# Tuning a nanobody against a Paracoccus acyl dehydratase

The target is an acyl dehydratase from Paracoccus: MSVNYTELATGKYYEELEVGNIYRHAITRTVCEADNLLFSALTYNSAWLHMDEVYSKEQGHPGRLVNSLFTLSLACGVTVADTTLGTTQGNLGFYDVKFTNPVYIGDTLRSETEIVSKRESKSRPHAGIVEFETRSFNQDDKMVLTFRRTGMMLKKNPG

The starting nanobody, numbered sequentially rather than by an antibody scheme, is: QVQLVESGGGLVQAGGSLRLSCAASGFTQKVWRMEWYRQAPGKEREGVAAIYTSGHGTRYADSVKGRFTISRDNAKNTVYLQMNSLKPEDTAVYYCNVDLELGKNLYKRYWGQGTQVTVSA

This is the structural model for those sequences.
Amino acid sequence: MSVNYTELATGKYYEELEVGNIYRHAITRTVCEADNLLFSALTYNSAWLHMDEVYSKEQGHPGRLVNSLFTLSLACGVTVADTTLGTTQGNLGFYDVKFTNPVYIGDTLRSETEIVSKRESKSRPHAGIVEFETRSFNQDDKMVLTFRRTGMMLKKNPG
Amino acid sequence: QVQLVESGGGLVQAGGSLRLSCAASGFTQKVWRMEWYRQAPGKEREGVAAIYTSGHGTRYADSVKGRFTISRDNAKNTVYLQMNSLKPEDTAVYYCNVDLELGKNLYKRYWGQGTQVTVSA
């Protein structure tokens, strides 16, 4: 029995992604110690700020500072089910990435994504280019991350 | 048609106060959130303050915390920004936005035209 990916897909097609729409993503996450440790180890990030509790406290943090690329990866990942699952040809780039407040172990993150702009692709008439802005907030409603990215989004009715 | 009408901007000396207002109209959808953003010349637009209608939550940028207060009048769909202890770096065009509920976890953002705030030294 084969999987019908089109029927399972929860992402949005180009035509469905209207400028100004904001998706409030349902997946939230409390950052645990293993998140930071394993991500940093997997990616060879040996920075004491992420890996050494003694050093981090000496620098004035309440504990290890969570790897900001983990935070970025998590935020991007929680957007997938609402925006891109089964409806994208790929990510075209990240830009304007800002880590606006630190993230520590025990923080709970929520995210939202706004459709900022969209345009047709001359080279790929079956898809269009959509600009997303994702914003993440901690349990105190402080923004910890904002970033933009562009995706090649499939059309529902390619011409 | 959704309309946001901003008022209360102007010229003020450092240390002074201004009160911005933004009235939102032209919609039947439930308001989820109203915010103030600002954009200074040569800088990117930045969030200043937010207020949520379904809760008592407010949010402030660190640069304005303790000096600015966001509040709202639900009967009028109007949001206010009380700006005290103004500094020259607060000089910017201030924009109001409203986020209207379209469905479960789906909203639509609308922006006002902006109002200039200028803080002289």

Every structure and binding effect here is computed, not measured.

## CDR3 and its neighbour CDR2

Is Asn105Trp with Tyr107Thr an upgrade over the starting design? The binder's Asn105 and Tyr107 form backbone hydrogen bonds with target Arg24 and Ile22 respectively, and Asn105 also rests against Arg24. No, the prediction is a sideways move, and the start remains the baseline. Thr107 now touches target Arg24, and both backbone bonds survive, as they need no particular side chain.

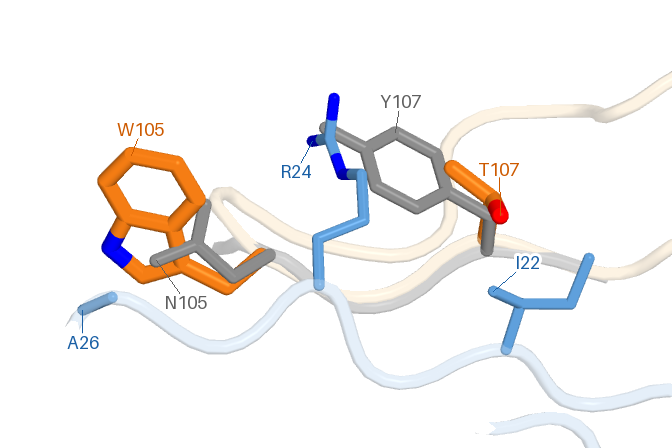
Asn105Trp and Tyr107Thr near target Ile22, Arg24 and Ala26, with old side chains gray, new ones orange and target residues blue. Throughout, dashed lines are the polar contacts of just the one model drawn; only those that persist from model to model count as bonds in the text.

How do Tyr52Trp and Lys108Asn affect recognition? Tyr52 grazes target Arg110, while Lys108 lies against target Gly20 and hydrogen-bonds to the backbone of target Val19. Predicted recognition suffers badly. No reliable pose emerges, so contacts cannot show which mutation is responsible.

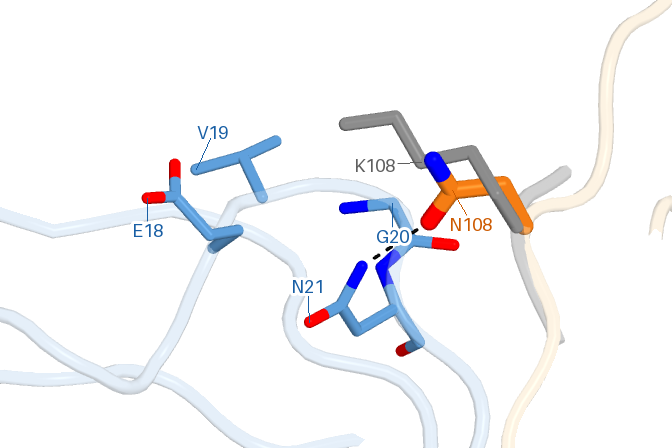
Lys108Asn beside target Glu18, Val19, Gly20 and Asn21.

Is binding preserved with Lys104Arg, at a CDR3 position with no steady target contact? It is predicted to be preserved and improved, and this becomes the baseline. Arg104 makes no steady contact either, and binder Trp32 loses touch with target Arg24, so the contacts do not explain the gain.

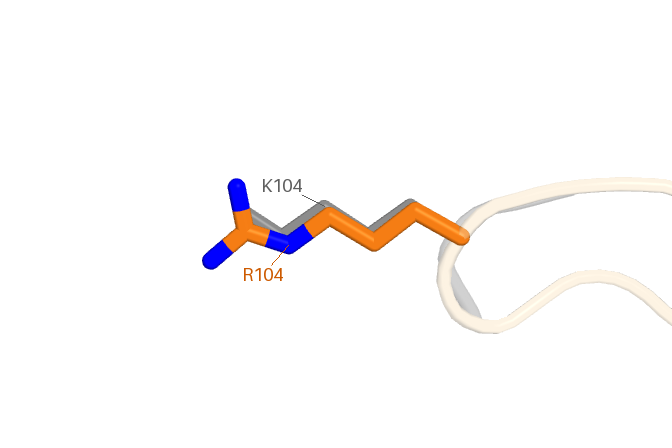
Lys104Arg, with no target residue close enough to draw.

## CDR3 along the target's strand

Is Asn105Lys with Arg109His an upgrade? Asn105 sits against target Arg24. Arg109 pairs its backbone with target Gly20, leans on target Ile22 and forms a salt bridge with target Glu114. No, it is a large predicted downgrade. His109 still touches all three but loses the salt bridge, while Lys105 brings a positive charge close to target Arg24. Either change could hurt.

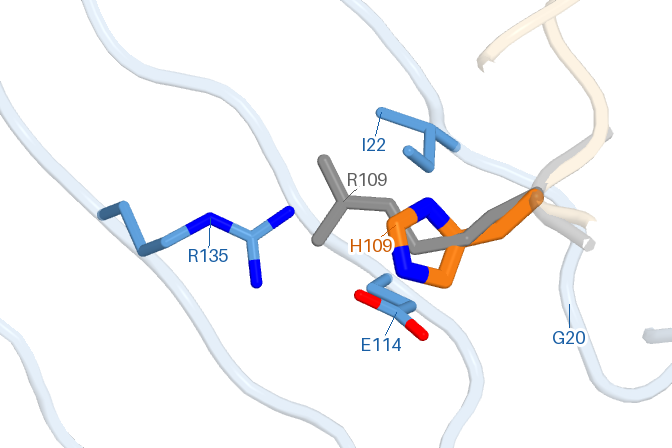
Arg109His among target Gly20, Ile22, Glu114 and Arg135.

What happens to recognition when Arg109Gly removes the side chain that reaches target Ile22 and Glu114? Modelled recognition suffers. Gly109 keeps only the backbone bond to target Gly20, which suggests that the arginine side chain contributes in its own right.

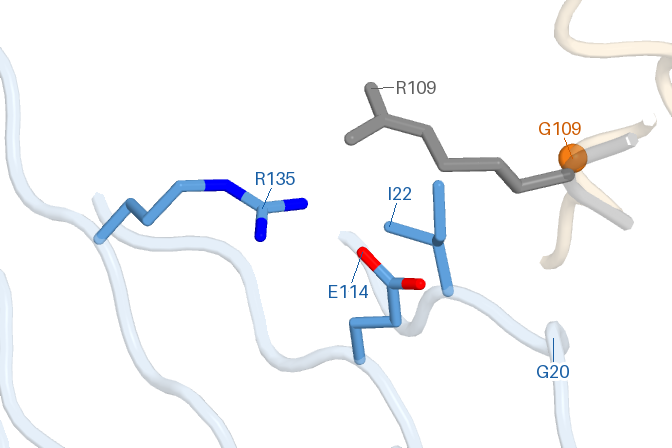
Arg109Gly with target Gly20, Ile22, Glu114 and Arg135.

Does binding survive Lys108Trp, which replaces the lysine touching target Val19 and Gly20? Yes, predicted binding is essentially preserved, and the baseline stays. Trp108 keeps both contacts and also lies against target Glu18, so a positive charge seems dispensable here.

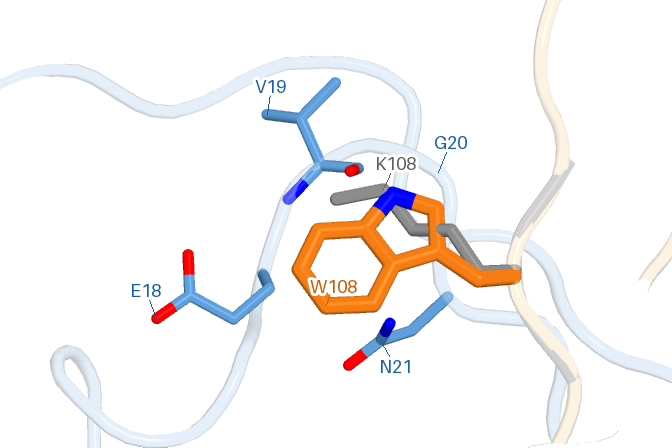
Lys108Trp beside target Glu18, Val19, Gly20 and Asn21.

Do Leu106Thr and Lys108Tyr improve on the baseline? Leu106 nestles against target Asn21 and Tyr23, and Lys108 meets target Val19 and Gly20. No, they are a steep computed downgrade. Thr106 retains only Tyr23, and Tyr108 touches Gly20 and Asn21 without the bond to Val19. The salt bridge from binder Arg33 to target Glu112 also disappears. Despite some new contacts elsewhere, this suggests a wider disturbance that cannot be pinned on either mutation.

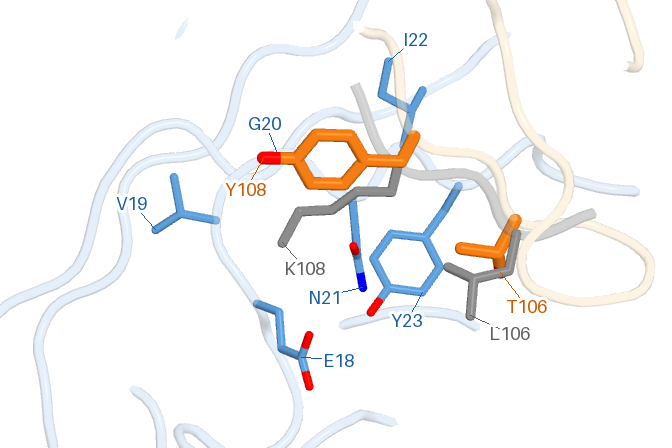
Leu106Thr and Lys108Tyr along target residues Glu18 to Tyr23.

How well is the target recognised with Leu106Asn and Tyr107Arg? Leu106 touches target Asn21 and Tyr23, while Tyr107 bonds to the backbone of target Ile22 and, in this baseline, rests on target Arg24. Predicted recognition falls sharply, leaving no dependable pose. Repulsion between Arg107 and target Arg24 is one possibility, but neither mutation is tested alone.

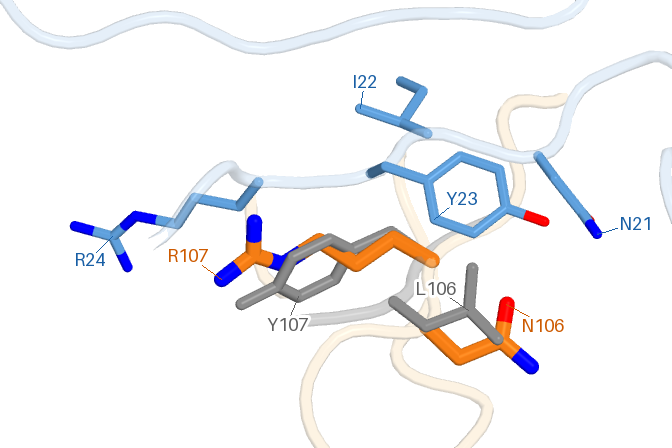
Leu106Asn and Tyr107Arg laid onto the earlier design's pose, near target Asn21, Ile22, Tyr23 and Arg24.

## Position 52 and the CDR3 side chains

Is binding preserved with Tyr52His, where the tyrosine only brushes target Arg110? No, it is predicted to be reduced. His52 has no steady target contact, and binder Trp32 regains target Arg24. Such small contact changes do not readily explain the loss.

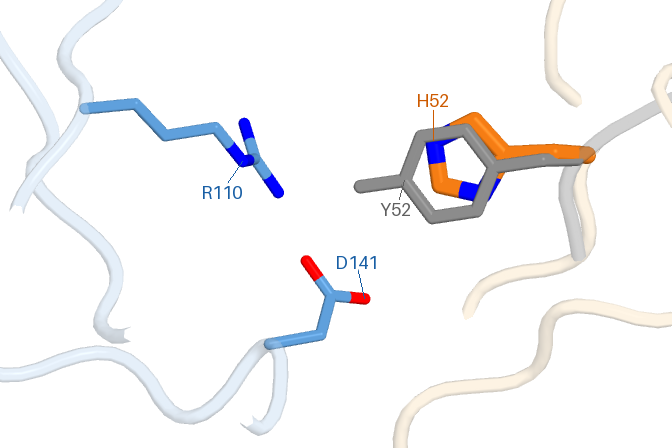
Tyr52His near target Arg110 and Asp141.

Is Leu106Arg an upgrade on the leucine that meets target Asn21 and Tyr23? No, it is a sideways move in the prediction and is not kept. Arg106 holds on to Tyr23 alone, and binder Tyr107 adds packing against target Ile22. Arginine's long hydrocarbon stem may partly stand in for leucine.

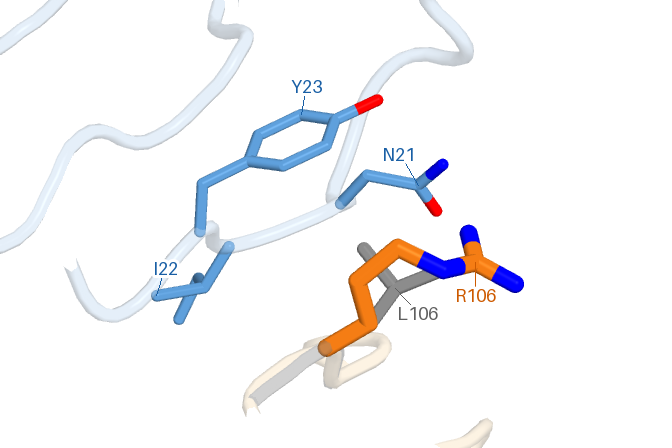
Leu106Arg beside target Asn21, Ile22 and Tyr23.

What does Arg109Met do to recognition, given the arginine's contacts with target Gly20, Ile22 and Glu114? Computed recognition suffers. The pose shifts, Met109 keeps only Ile22, and binder Arg33 loses its salt bridge to target Glu112. A long neutral side chain apparently cannot replace a charged one here.

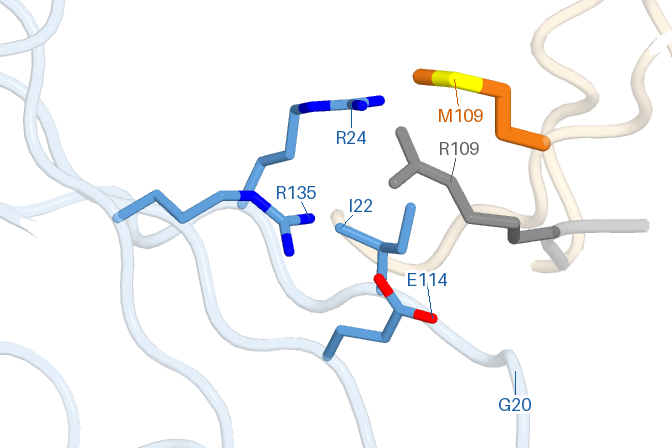
Arg109Met with target Gly20, Ile22, Arg24, Glu114 and Arg135.

Does binding hold when Arg109His alone replaces the salt-bridge partner of target Glu114? No, predicted binding is greatly reduced, and no trustworthy pose is found. This mutation could therefore account for the earlier loss alongside Asn105Lys. Histidine is short and mostly neutral, and since it fares worse than glycine, its rigid ring may also fit poorly.

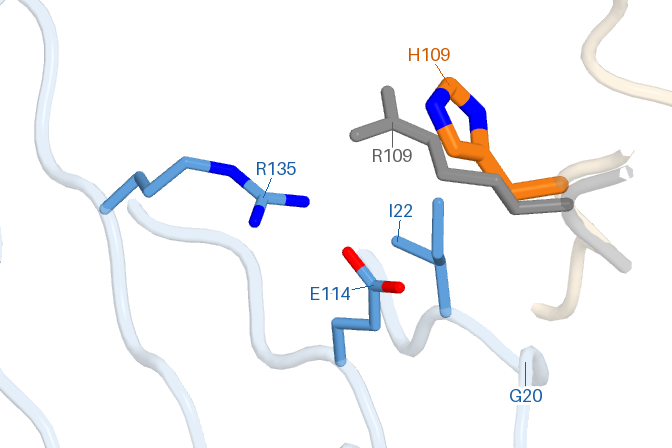
Arg109His near target Gly20, Ile22, Glu114 and Arg135.

## Around target Ile22

Is Tyr52Phe with Asp99Leu a step up? Tyr52 and Asp99 make only glancing contact with target Arg110 and Ile22 respectively. No, it is a predicted downgrade. Leu99 settles against Ile22, but Phe52 has no steady contact and binder Arg59 leaves target Phe137. Added hydrophobic contact does not seem to guarantee a gain.

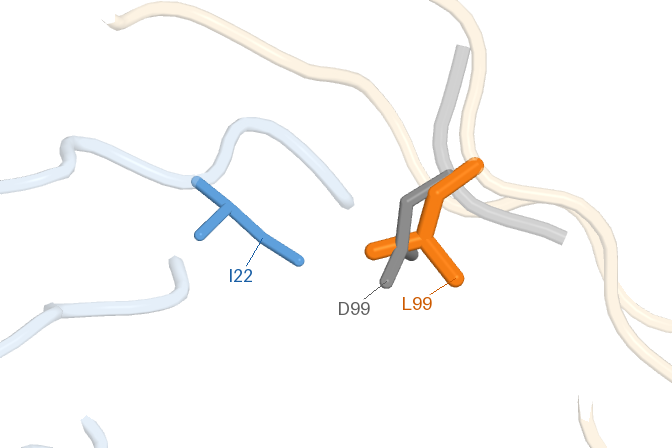
Asp99Leu beside target Ile22.

How do Tyr52Glu and Asp99Ile, at the same two positions skimming target Arg110 and Ile22, affect recognition? Predicted recognition improves, and both join the baseline. Ile99 sits against Ile22, a plausible hydrophobic match, while Glu52 has no steady contact. Binder Lys108 trades target Val19 and Gly20 for a salt bridge with target Glu18.

The previous pair also gains that bridge and the Ile22 contact, so these alone cannot explain the difference. Isoleucine's shape or glutamate's charge may matter, but neither is isolated.

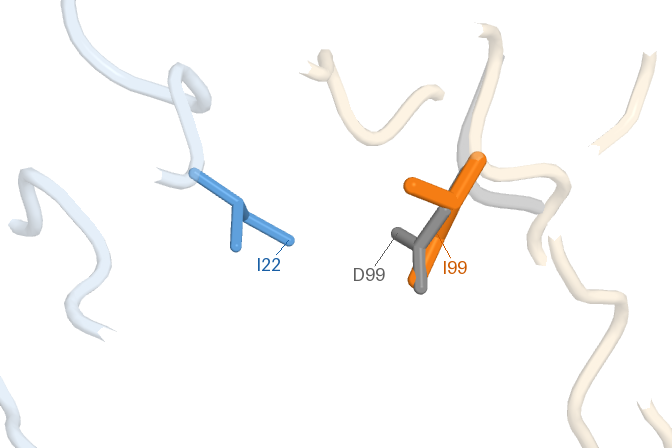
Asp99Ile beside target Ile22.

Is binding preserved with Tyr107Phe, where the tyrosine bonds to the backbone of target Ile22 and lies on target Arg24? It is predicted to be preserved and improved, giving a new baseline. Phe107 keeps both contacts, and binder Asn105 gains a hydrogen bond and renewed packing with Arg24. Removing the hydroxyl may let these neighbours settle together more closely.

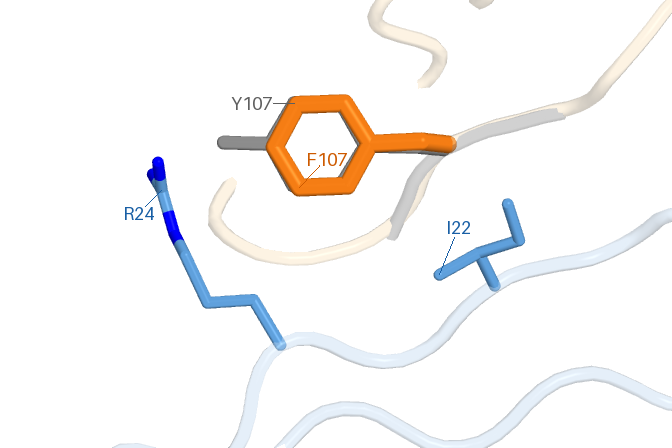
Tyr107Phe with target Ile22 and Arg24.

## Outside the contact patch

Is Ser54Glu, at a CDR2 position without steady target contact, an upgrade? No, it is a computed sideways move, so serine stays. Glu54 finds no lasting partner either, which probably explains why its charge matters little.

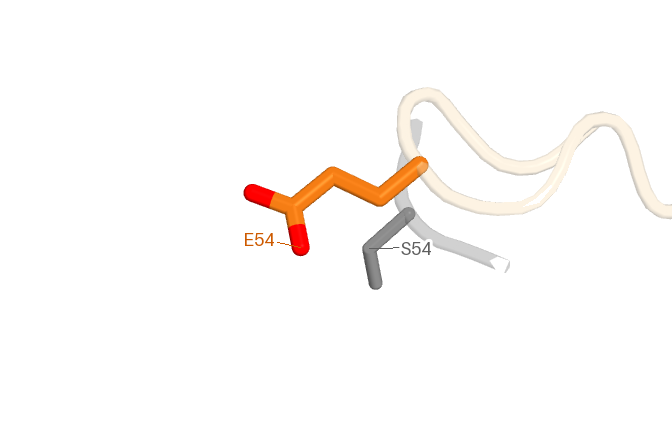
Ser54Glu, with no target residue near enough to show.

Does recognition change with Val48Leu, at a framework position that does not steadily touch the target? Predicted recognition looks essentially the same, and valine stays. Leu48 also remains out of contact, and the framework seems to accommodate the extra carbon.

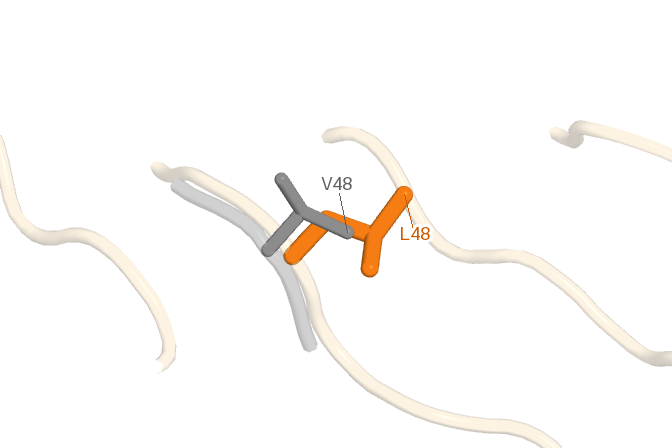
Val48Leu, with no target residue within drawing range.

Is binding preserved with Gly103Ala, at a CDR3 glycine lacking a steady target partner? Yes, it is essentially preserved in the prediction, and the baseline is unchanged. Ala103 adds no steady contact, and the loop appears to tolerate its methyl group.

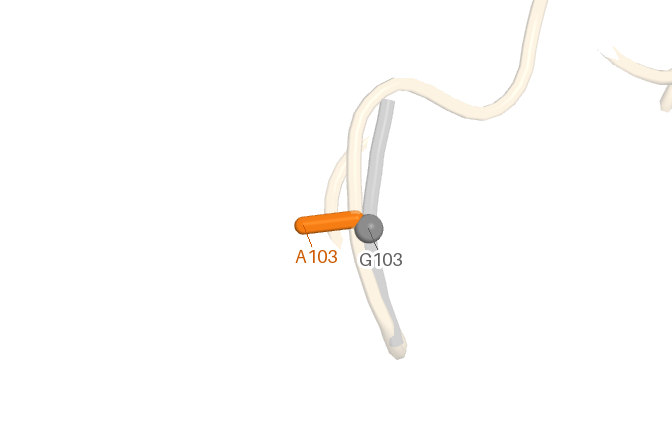
Gly103Ala, with no target residue close enough to appear.

## The whole interface

The best design carries Tyr52Glu, Asp99Ile, Lys104Arg and Tyr107Phe. It has a confidently modelled interface and is predicted to bind far better than the start.

Its sequence is: QVQLVESGGGLVQAGGSLRLSCAASGFTQKVWRMEWYRQAPGKEREGVAAIETSGHGTRYADSVKGRFTISRDNAKNTVYLQMNSLKPEDTAVYYCNVILELGRNLFKRYWGQGTQVTVSA

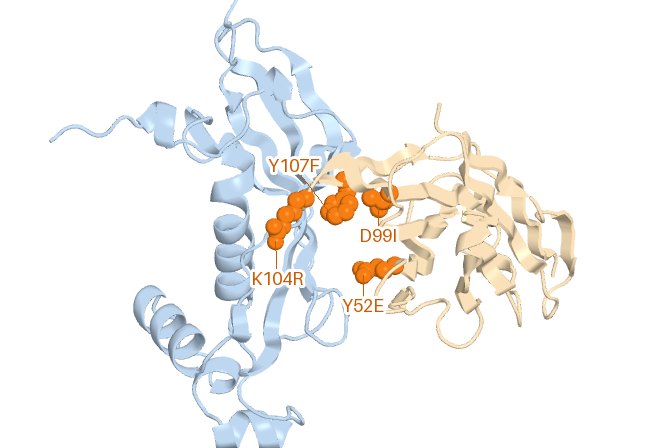
The final complex, with the target pale blue, the binder pale orange and side chains that differ from the start as orange spheres.

The predictions favor a CDR3 that runs along the target's strand, with backbone bonds from binder positions 105, 107 and 109 to target Arg24, Ile22 and Gly20. Arginine is the clear preference at 109, where it reaches target Glu114. Binder Arg33 supplies another salt bridge, to target Glu112, while binder Trp32 and Arg59 rest on target Arg24 and Phe137.

They also favor phenylalanine over tyrosine at 107, isoleucine at 99 together with glutamate at 52, and, for unclear reasons, arginine at 104. Leucine or arginine serves at 106, and lysine or tryptophan at 108.

They argue against glycine, methionine and especially histidine at 109, histidine at 52, and the pairs Tyr52Phe with Asp99Leu and Tyr52Trp with Lys108Asn. Short polar residues at 106 also deserve caution, although their large predicted losses come only alongside a second mutation.